The binder, a nanobody, covered a surface of the UPF0102 protein UX98_C0014G0012 from the Parcubacteria group that comprised the N-terminal loop, one face of a helix and the edge of a strand near the C-terminus. All structures and outcomes described here were predicted in silico, and none was measured. Residues were numbered sequentially along each chain, not by an antibody scheme.

Target sequence: MWWGKDPILPDWNSRKAVGQWGEEVAALYLKNKGYIIVARHWTHRIGELDIVTRGKDGRIIFVEVKTRTSNRFGSPEDAIGPWKQERLRRTANVYMLKNRLQDVPYQIDSVAVIYDYALKQTTIRHLENVINADR

Starting binder sequence: QVQLVESGGGLVQAGGSLRLSCAASGSISVIDSMGWYRQAPGKQRELVAAIYGSGRKIYADSVKGRFTISRDNAKNTVYLQMNSLKPGDTAVYYCNLVLLRENTLTPYWGQGTQVTVSS

The two are predicted to dock like this:
């Protein structure tokens, strides 16, 4: 009996499908780590937030989700560029204001969902606090 | 060790219904998704329906409105209700389970069950 590839893979030609798949995997990973998901795909005219969580200590953790494929062991996680960092920080601040959380600390993490085509395996890399809050 | 036990396949007349079941047992960690794939002779295996741990469901376009996927979380069991069956639904149907172990997704597959729809 022949097994196909990894089940529940997105149509890689569809940015929407790839984004939805990555967000689902990231959300599952975060829940398993003990994070509480409070919002997903939060949209405002100035920007979007992929996943908003509350950590164990009550801190708000905004999670930027990246989806990548690889023919080898995964590539190093690239830093979020300065423009994207500023946009995320501004959008996070709007979220905190609209939800009356101004006195609650927050951080911005990244989660990469990486499908390795050669190994036919999905792995998750979580980098904490990747955007400096003092900006 | 993960075991998948499938049931509910068989021969049915066009327009009829079948209900597939798949029970997962063994070392069940966090479930990413459960679902059904099918493969007809001479064709590639295709997704039929899946349900994520979140409860979100997806369906192939060819089965939307006719098939319904559901899950019993307490029993780690997924069901596929197949209504208004057509000869084109004839295939071997495979149960699929995807588990999250730490930071890796690992798929598991059933042995498959034949569904034959006669005209």
């Amino acid at each position: 009996m022949w097994w196909g590839k990894d089940p529940i893979l997105p149509d890689w030609n569809s940015r929407k499908a790839v984004g939805q798949w990555g967000e689902e995997v990231a959300a599952l990973y975060l829940k398993n780590k003990g994070y509480i998901i409070v919002a997903r795909h939060w949209t405002h005219r100035i920007g979007e937030l992929d996943i908003v969580t509350r950590g164990k200590d009550g801190r708000i953790i905004f999670v930027e989700v990246k989806t990548r494929t690889s023919n080898r062991f995964g590539s190093p996680e690239d830093a979020i560029g300065p423009w994207k960092q500023e946009r995320l920080r501004r959008t996070a601040n709007v979220y905190m204001l609209k939800n009356r959380l101004q006195d609650v600390p927050y951080q911005i993490d990244s989660v990469a969902v990486i499908y390795d085509y050669a190994l036919k395996q999905t792995t998750i890399r979580h980098l904490e606090n990747v955007i400096n809050a003092d900006r | 060790q993960v075991q998948l036990v499938e049931s509910g396949g068989g021969l049915v007349q066009a327009g009829g219904s079948l209900r597939l079941s798949c029970a997962a047992s063994g070392s069940i960690s966090v479930i990413d998704s459960m679902g059904w794939y099918r493969q007809a002779p001479g064709k590639q295996r295709e997704l039929v329906a899946a349900i994520y741990g979140s409860g979100r469901k997806i369906y192939a376009d060819s089965v939307k409105g006719r098939f319904t996927i559901s899950r019993d979380n307490a029993k780690n069991t997924v069901y596929l209700q197949m209504n208004s069956l057509k000869p084109g639904d004839t295939a071997v149907y495979y149960c699929n389970l995807v588990l999250l172990r730490e930071n890796t997704l690992t798929p598991y597959w059933g042995q498959g069950t034949q569904v034959t729809v006669s005209s």

In the starting model, the binder's CDR1 and CDR2 lay against the helix, while CDR3 touched the helix and paired with the strand through backbone hydrogen bonds. Framework residues helped cover the N-terminal loop. Each variant was built on, and compared with, the best design up to that point, termed the incumbent.

The first variant was V30W/T104R. Binder V30, in CDR1, had packed against target L28 and N32, and binder T104, in CDR3, against target Q121. The pair was classified as strongly affinity-enhancing in the prediction and became the incumbent. The tryptophan kept the valine's contacts and also reached target K31, while the arginine hydrogen-bonded to target Q121 and packed against T123. Elsewhere, binder R45 gained a salt bridge to target D6, and binder Y37 lost contacts with the loop. Wider coverage of the helix was a plausible cause, although this variant could not separate the edits.

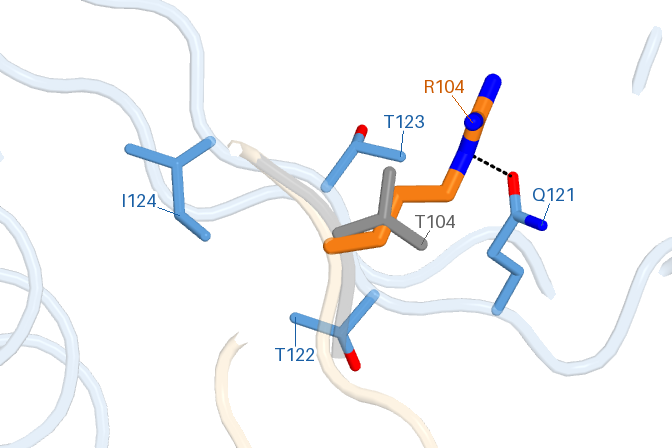
T104R is shown near target Q121, T122, T123 and I124, with the old side chain gray, the new one orange and target residues blue, as in all close-ups. These views use one predicted model apiece and draw its polar contacts as dashes; the text goes by what most predictions agree on, which may be fewer bonds.

L100V shortened a CDR3 residue that had rested on target L28, Y29 and N32. Predicted binding became much worse, and the incumbent was kept. The variant could not be placed on the target with confidence, so its contacts were unknown. Valine is shorter than leucine and branches closer to the backbone, and it probably could not fill the same patch of the helix.

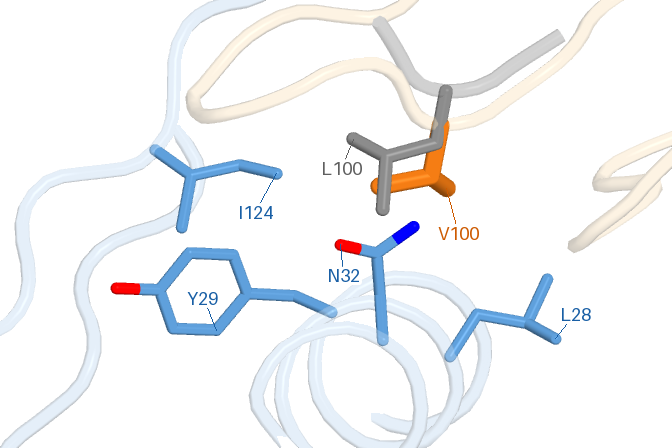
L100V is shown with target L28, Y29, N32 and I124.

In D32N/N103I, the original binder D32 of CDR1 had only grazed target V25 and L28, and binder N103 of CDR3 had shared a backbone hydrogen bond with target I124. Taking on both edits was predicted to improve binding, and they were carried forward. The new asparagine remained in marginal contact, the isoleucine preserved the backbone bond, and binder R56 formed a salt bridge with target E24. Removing a negative charge near that glutamate may have helped, as may a nonpolar side chain beside target I124, but the direct contacts changed too little to explain the gain.

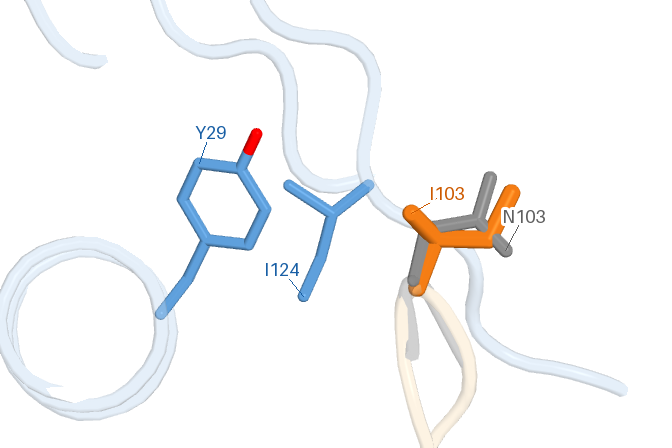
N103I is shown with target Y29 and I124.

I31Y/L100W placed aromatic rings at binder I31, a CDR1 residue that had brushed target L28, and at binder L100, which had packed on target L28, Y29 and N32. The upshot was a sharp deterioration in predicted binding, and the incumbent stood. No reliable pose emerged. Either ring could have been responsible, but together with L100V the result suggested that position 100 required a side chain close to leucine in size and shape.

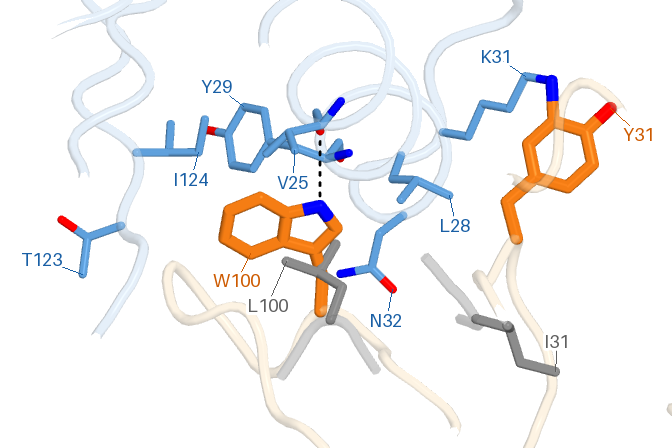
L100W and I31Y are shown with target V25, L28, Y29, K31, N32, T123 and I124.

R104T restored the starting threonine in place of an arginine that, in the incumbent's model, only skimmed target Q121, T122 and T123. The edit was classed as affinity-neutral by prediction and was not adopted. The threonine packed against target Q121. Because the arginine appeared dispensable in this background, V30W was the likelier source of the first variant's gain.

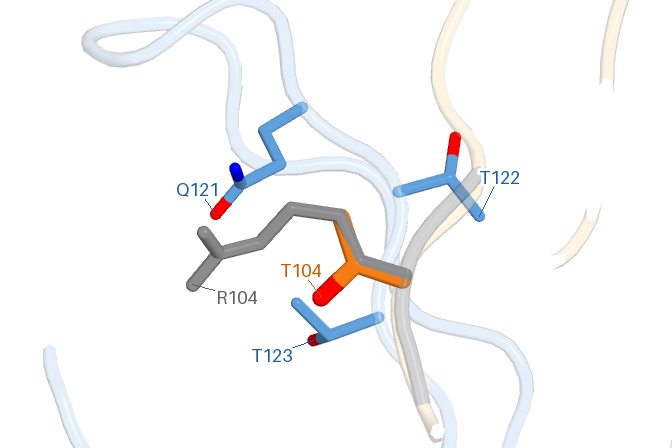
R104T is shown with target Q121, T122 and T123.

R56L replaced a CDR2 arginine that had packed on target Q20 and E24, formed a salt bridge with E24 and sat close to target R40. For this edit, modelled binding got better, and the variant became the incumbent. The leucine kept the packing against target Q20 and gave up the salt bridge. Relief of repulsion from target R40 probably outweighed that loss, since an exposed salt bridge often contributes little once the cost of shedding water is paid.

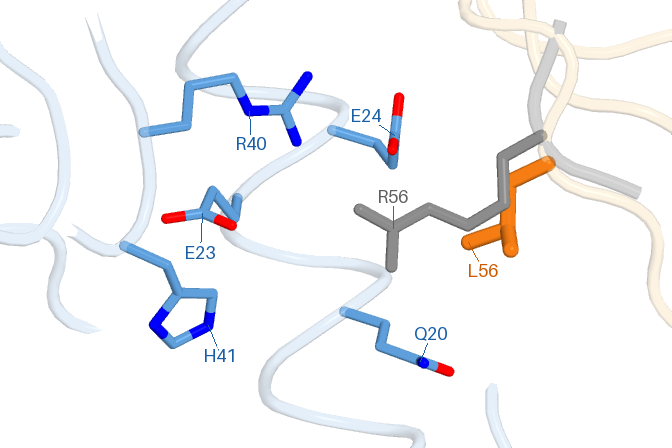
R56L is shown with target Q20, E23, E24, R40 and H41.

W30N/R104Y altered binder W30, which had spanned target L28, K31 and N32, and binder R104, now modelled as hydrogen-bonded to target Q121 and packed on T123. Adopting the pair was predicted to weaken binding, so it was set aside. The asparagine hydrogen-bonded to target N32 but no longer covered L28 or K31, and the tyrosine retained only the packing on target T123. Given the earlier tolerance at position 104, loss of the tryptophan's broad surface seemed the more probable cause.

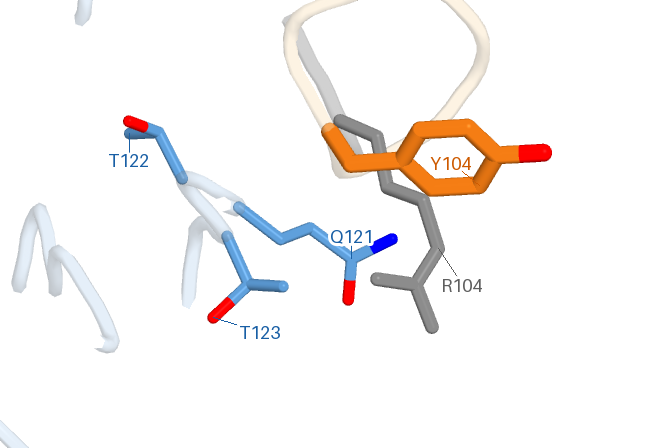
R104Y is shown with target Q121, T122 and T123.

Y52A/N96L changed binder Y52 in CDR2, which had lain against target W21 and E24, and binder N96 in CDR3, which had scarcely touched target I8. On balance, computed binding deteriorated, and neither edit was kept. The alanine made no persistent contact. The leucine packed on target P7, but binder Y37, L56 and P107 lost packing against target I8, Q20 and P7, respectively. Removing the ring may have left a gap at the helix, or the leucine may have disturbed its neighbours on the loop.

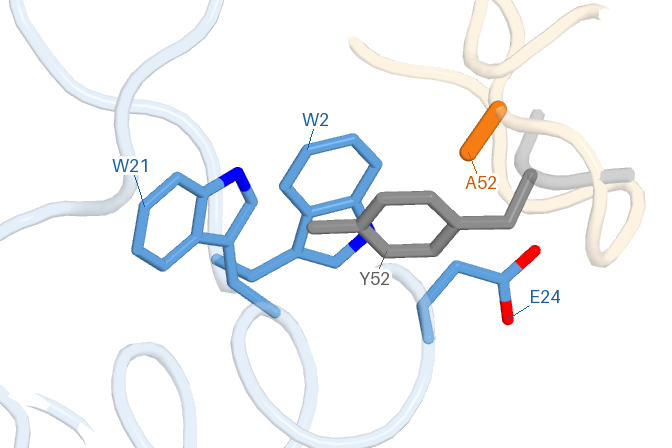
Y52A is shown with target W2, W21 and E24.

W30V/L56F returned binder W30, with its contacts to target L28, K31 and N32, to valine, and enlarged binder L56, which had packed on target Q20. The prediction classified the variant as affinity-reducing, leaving the incumbent in place. The valine held target L28 and N32 but fell short of K31, while the phenylalanine packed on target Q20 as leucine had. Reduced coverage at position 30 fitted the result, though a cost from the phenylalanine could not be excluded.

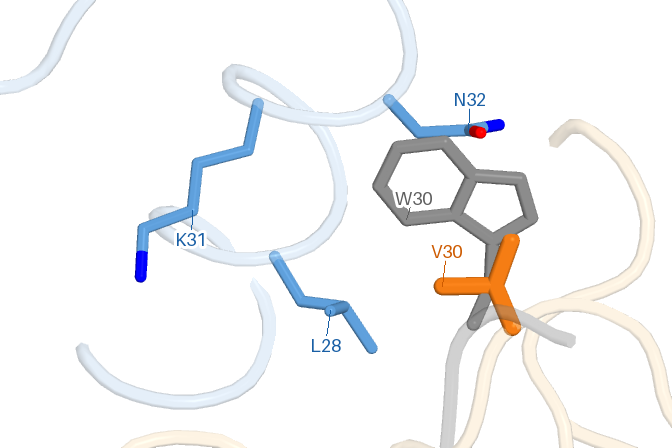
W30V is shown with target L28, K31 and N32.

A50R introduced a long, charged side chain at a CDR2 position where alanine had packed against target I8. Here, predicted binding got far worse, and the edit was discarded. The pose shifted, the arginine made only glancing contact with target P7 and I8, and binder Y37 and P107 lost their packing on those residues. This nonpolar site apparently had no room for arginine and offered its charge no partner.

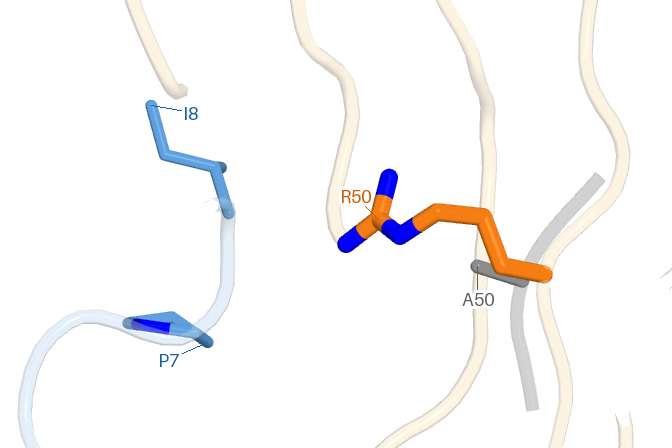
A50R is shown with target P7 and I8.

I31P/L56Y combined edits at binder I31, marginally in contact with target L28, and binder L56, packed against target Q20. With both in place, the binder was expected to suffer a large loss of binding, and the incumbent was retained. The proline packed on target L28 and K31, and the tyrosine on target Q20 and E24, but binder W30 lost its contacts with the helix. Proline restricts the backbone and may have reshaped CDR1, pulling the neighbouring tryptophan away; the tyrosine's share was unresolved.

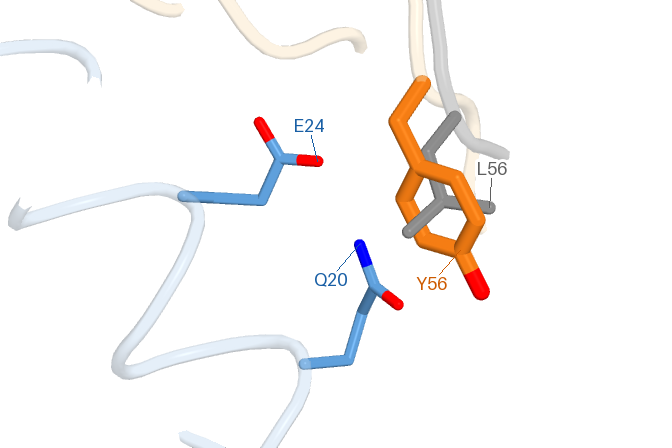
L56Y is shown with target Q20 and E24.

N32M lengthened binder N32, which had lightly touched target E24, V25 and L28. The net result was that predicted binding held steady, and the asparagine stayed. The methionine packed against those same residues, while binder Y37 lost a hydrogen bond to the backbone of target P7. The site evidently had room for a flexible nonpolar chain, but filling it brought no clear benefit.

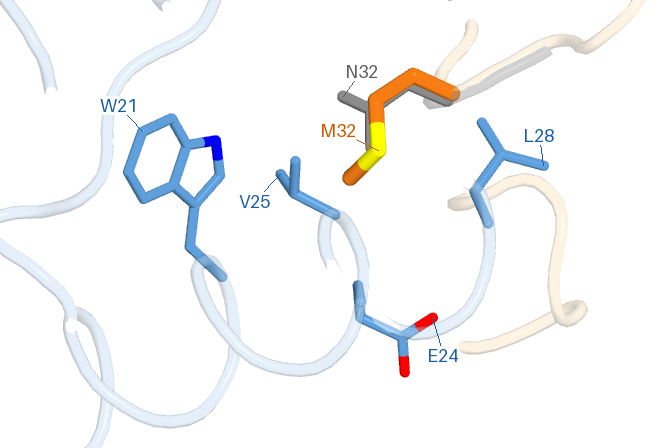
N32M is shown with target W21, E24, V25 and L28.

W30I/N32L put branched aliphatic residues at binder W30, which had covered target L28, K31 and N32, and at binder N32, on the fringe of target E24, V25 and L28. Its predicted classification was strongly affinity-reducing, and it was dropped. The isoleucine missed target K31, whereas the leucine packed much as methionine had, and several framework residues gained contact with target W2. These additions apparently did not compensate for the missing tryptophan, although leucine may also have fitted less well than the more pliable methionine.

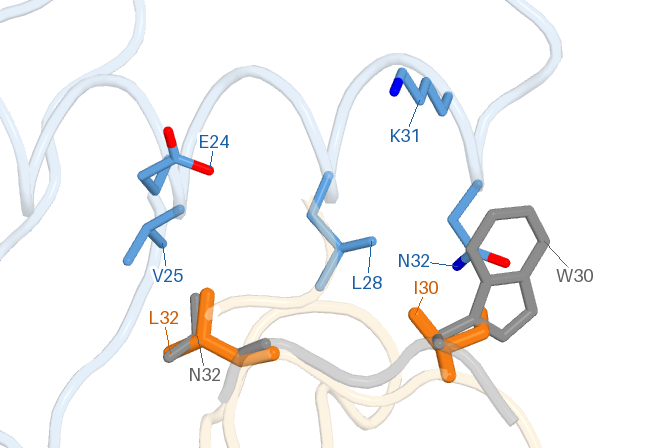
W30I and N32L are shown with target E24, V25, L28, K31 and N32.

W30Y/N96L exchanged the indole of binder W30, lying across target L28, K31 and N32, for a smaller ring, and replaced binder N96 at the edge of target I8. In this case, modelled binding became much worse, and the incumbent remained. The tyrosine packed on target L28 and N32 and hydrogen-bonded to the latter, but did not reach K31. The leucine packed on target P7 and I8, while binder Y37 again lost its packing on I8. Both an inadequate ring and crowding at the loop were plausible causes.

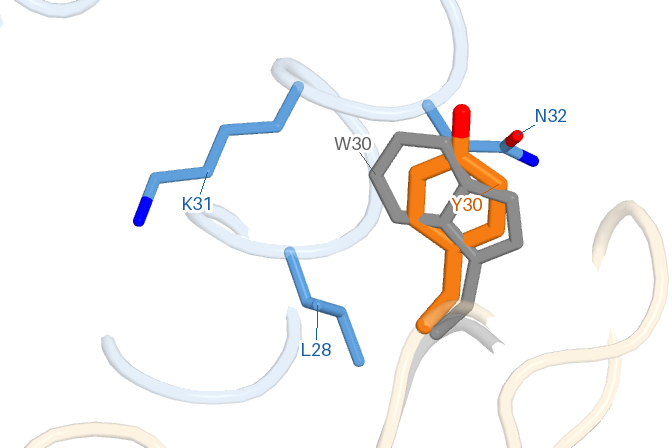
W30Y is shown with target L28, K31 and N32.

W30N/Y52F again replaced binder W30 over target L28, K31 and N32, and removed the hydroxyl of binder Y52, which had packed on target W21 and E24. The combination was predicted to bring a large loss of binding and was not carried forward. The phenylalanine preserved the tyrosine's packing. The asparagine contacted target L28 and hydrogen-bonded to target N32 but missed K31, and binder L56, L100 and R104 each lost packing. The tryptophan's absence probably contributed, but the contacts did not clearly explain why the drop exceeded that of W30N/R104Y.

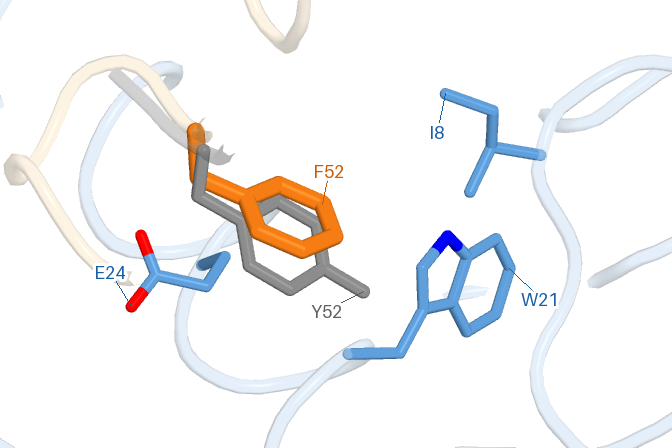
Y52F is shown with target I8, W21 and E24.

I31V trimmed a methyl group from binder I31, which had made only slight contact with target L28. In sum, computed binding held steady, and the incumbent was unchanged. The valine was equally peripheral, consistent with a side chain that contributed little to the interface.

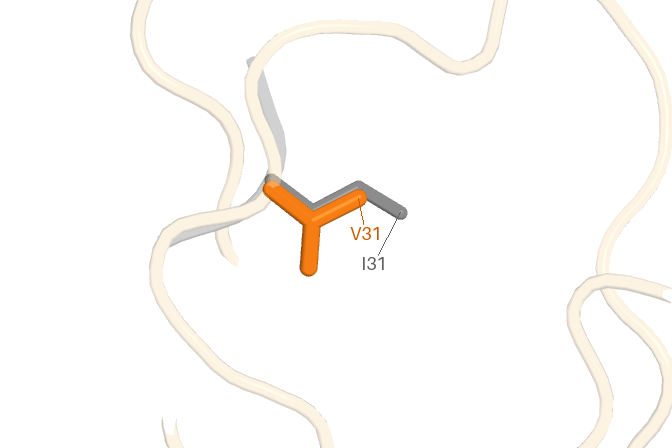
I31V is shown with no target residue close enough to be drawn.

I31Q/P107N introduced amides at binder I31, beside target L28, and at binder P107 in CDR3, which had packed on target K5, D6 and P7. The variant was classified as affinity-neutral in the prediction and did not displace the incumbent. The glutamine stayed peripheral. The asparagine packed on target D6 and P7 and hydrogen-bonded to the backbone of D6, perhaps offsetting the lost contact with K5.

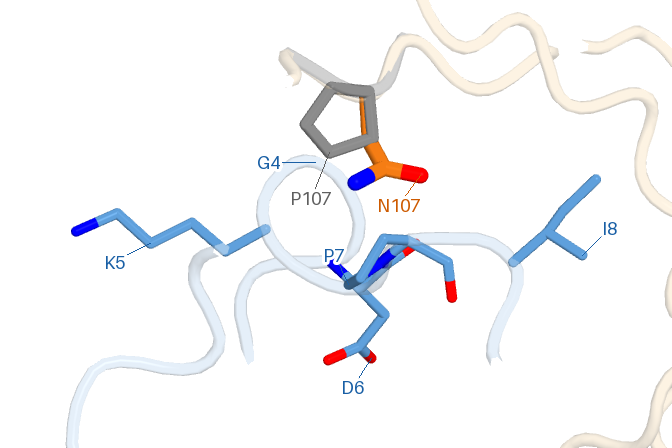
P107N is shown with target G4, K5, D6, P7 and I8.

The best design overall carried V30W/D32N/R56L/N103I/T104R. Its interface was modelled with confidence, and it was predicted to bind far better than the starting nanobody.

Final binder sequence: QVQLVESGGGLVQAGGSLRLSCAASGSISWINSMGWYRQAPGKQRELVAAIYGSGLKIYADSVKGRFTISRDNAKNTVYLQMNSLKPGDTAVYYCNLVLLREIRLTPYWGQGTQVTVSS

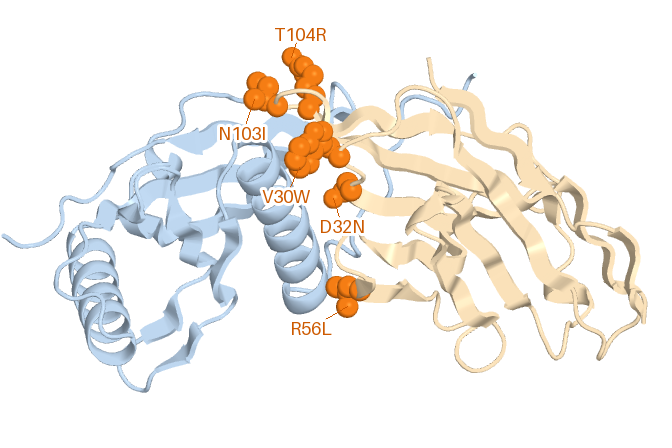
The whole final complex is shown with the target pale blue, the binder pale orange and the side chains that differ from the start as orange spheres.

Taken together, the predictions favored well-fitted nonpolar coverage of the target helix. Tryptophan was preferred at binder position 30, spanning target L28, K31 and N32; every variant that replaced it fared worse, although each carried a second edit. Leucine was favored at binder position 100, against target L28, Y29 and N32, and over arginine at position 56, near target Q20 and R40. More tentatively, the predictions supported tyrosine at binder position 52 and a small residue at position 50, against target I8. Backbone bonds from binder positions 103 and 105 to target I124 and T122 persisted in the final model, as did loop contacts from the unedited binder Y37 and W109.

Binder positions 31, 32, 104 and 107 tolerated some substitutions without predicted gain. The predictions argued against resizing binder L100 or placing arginine at position 50 or 56 and, with less certainty, against proline at position 31 or leucine at position 96.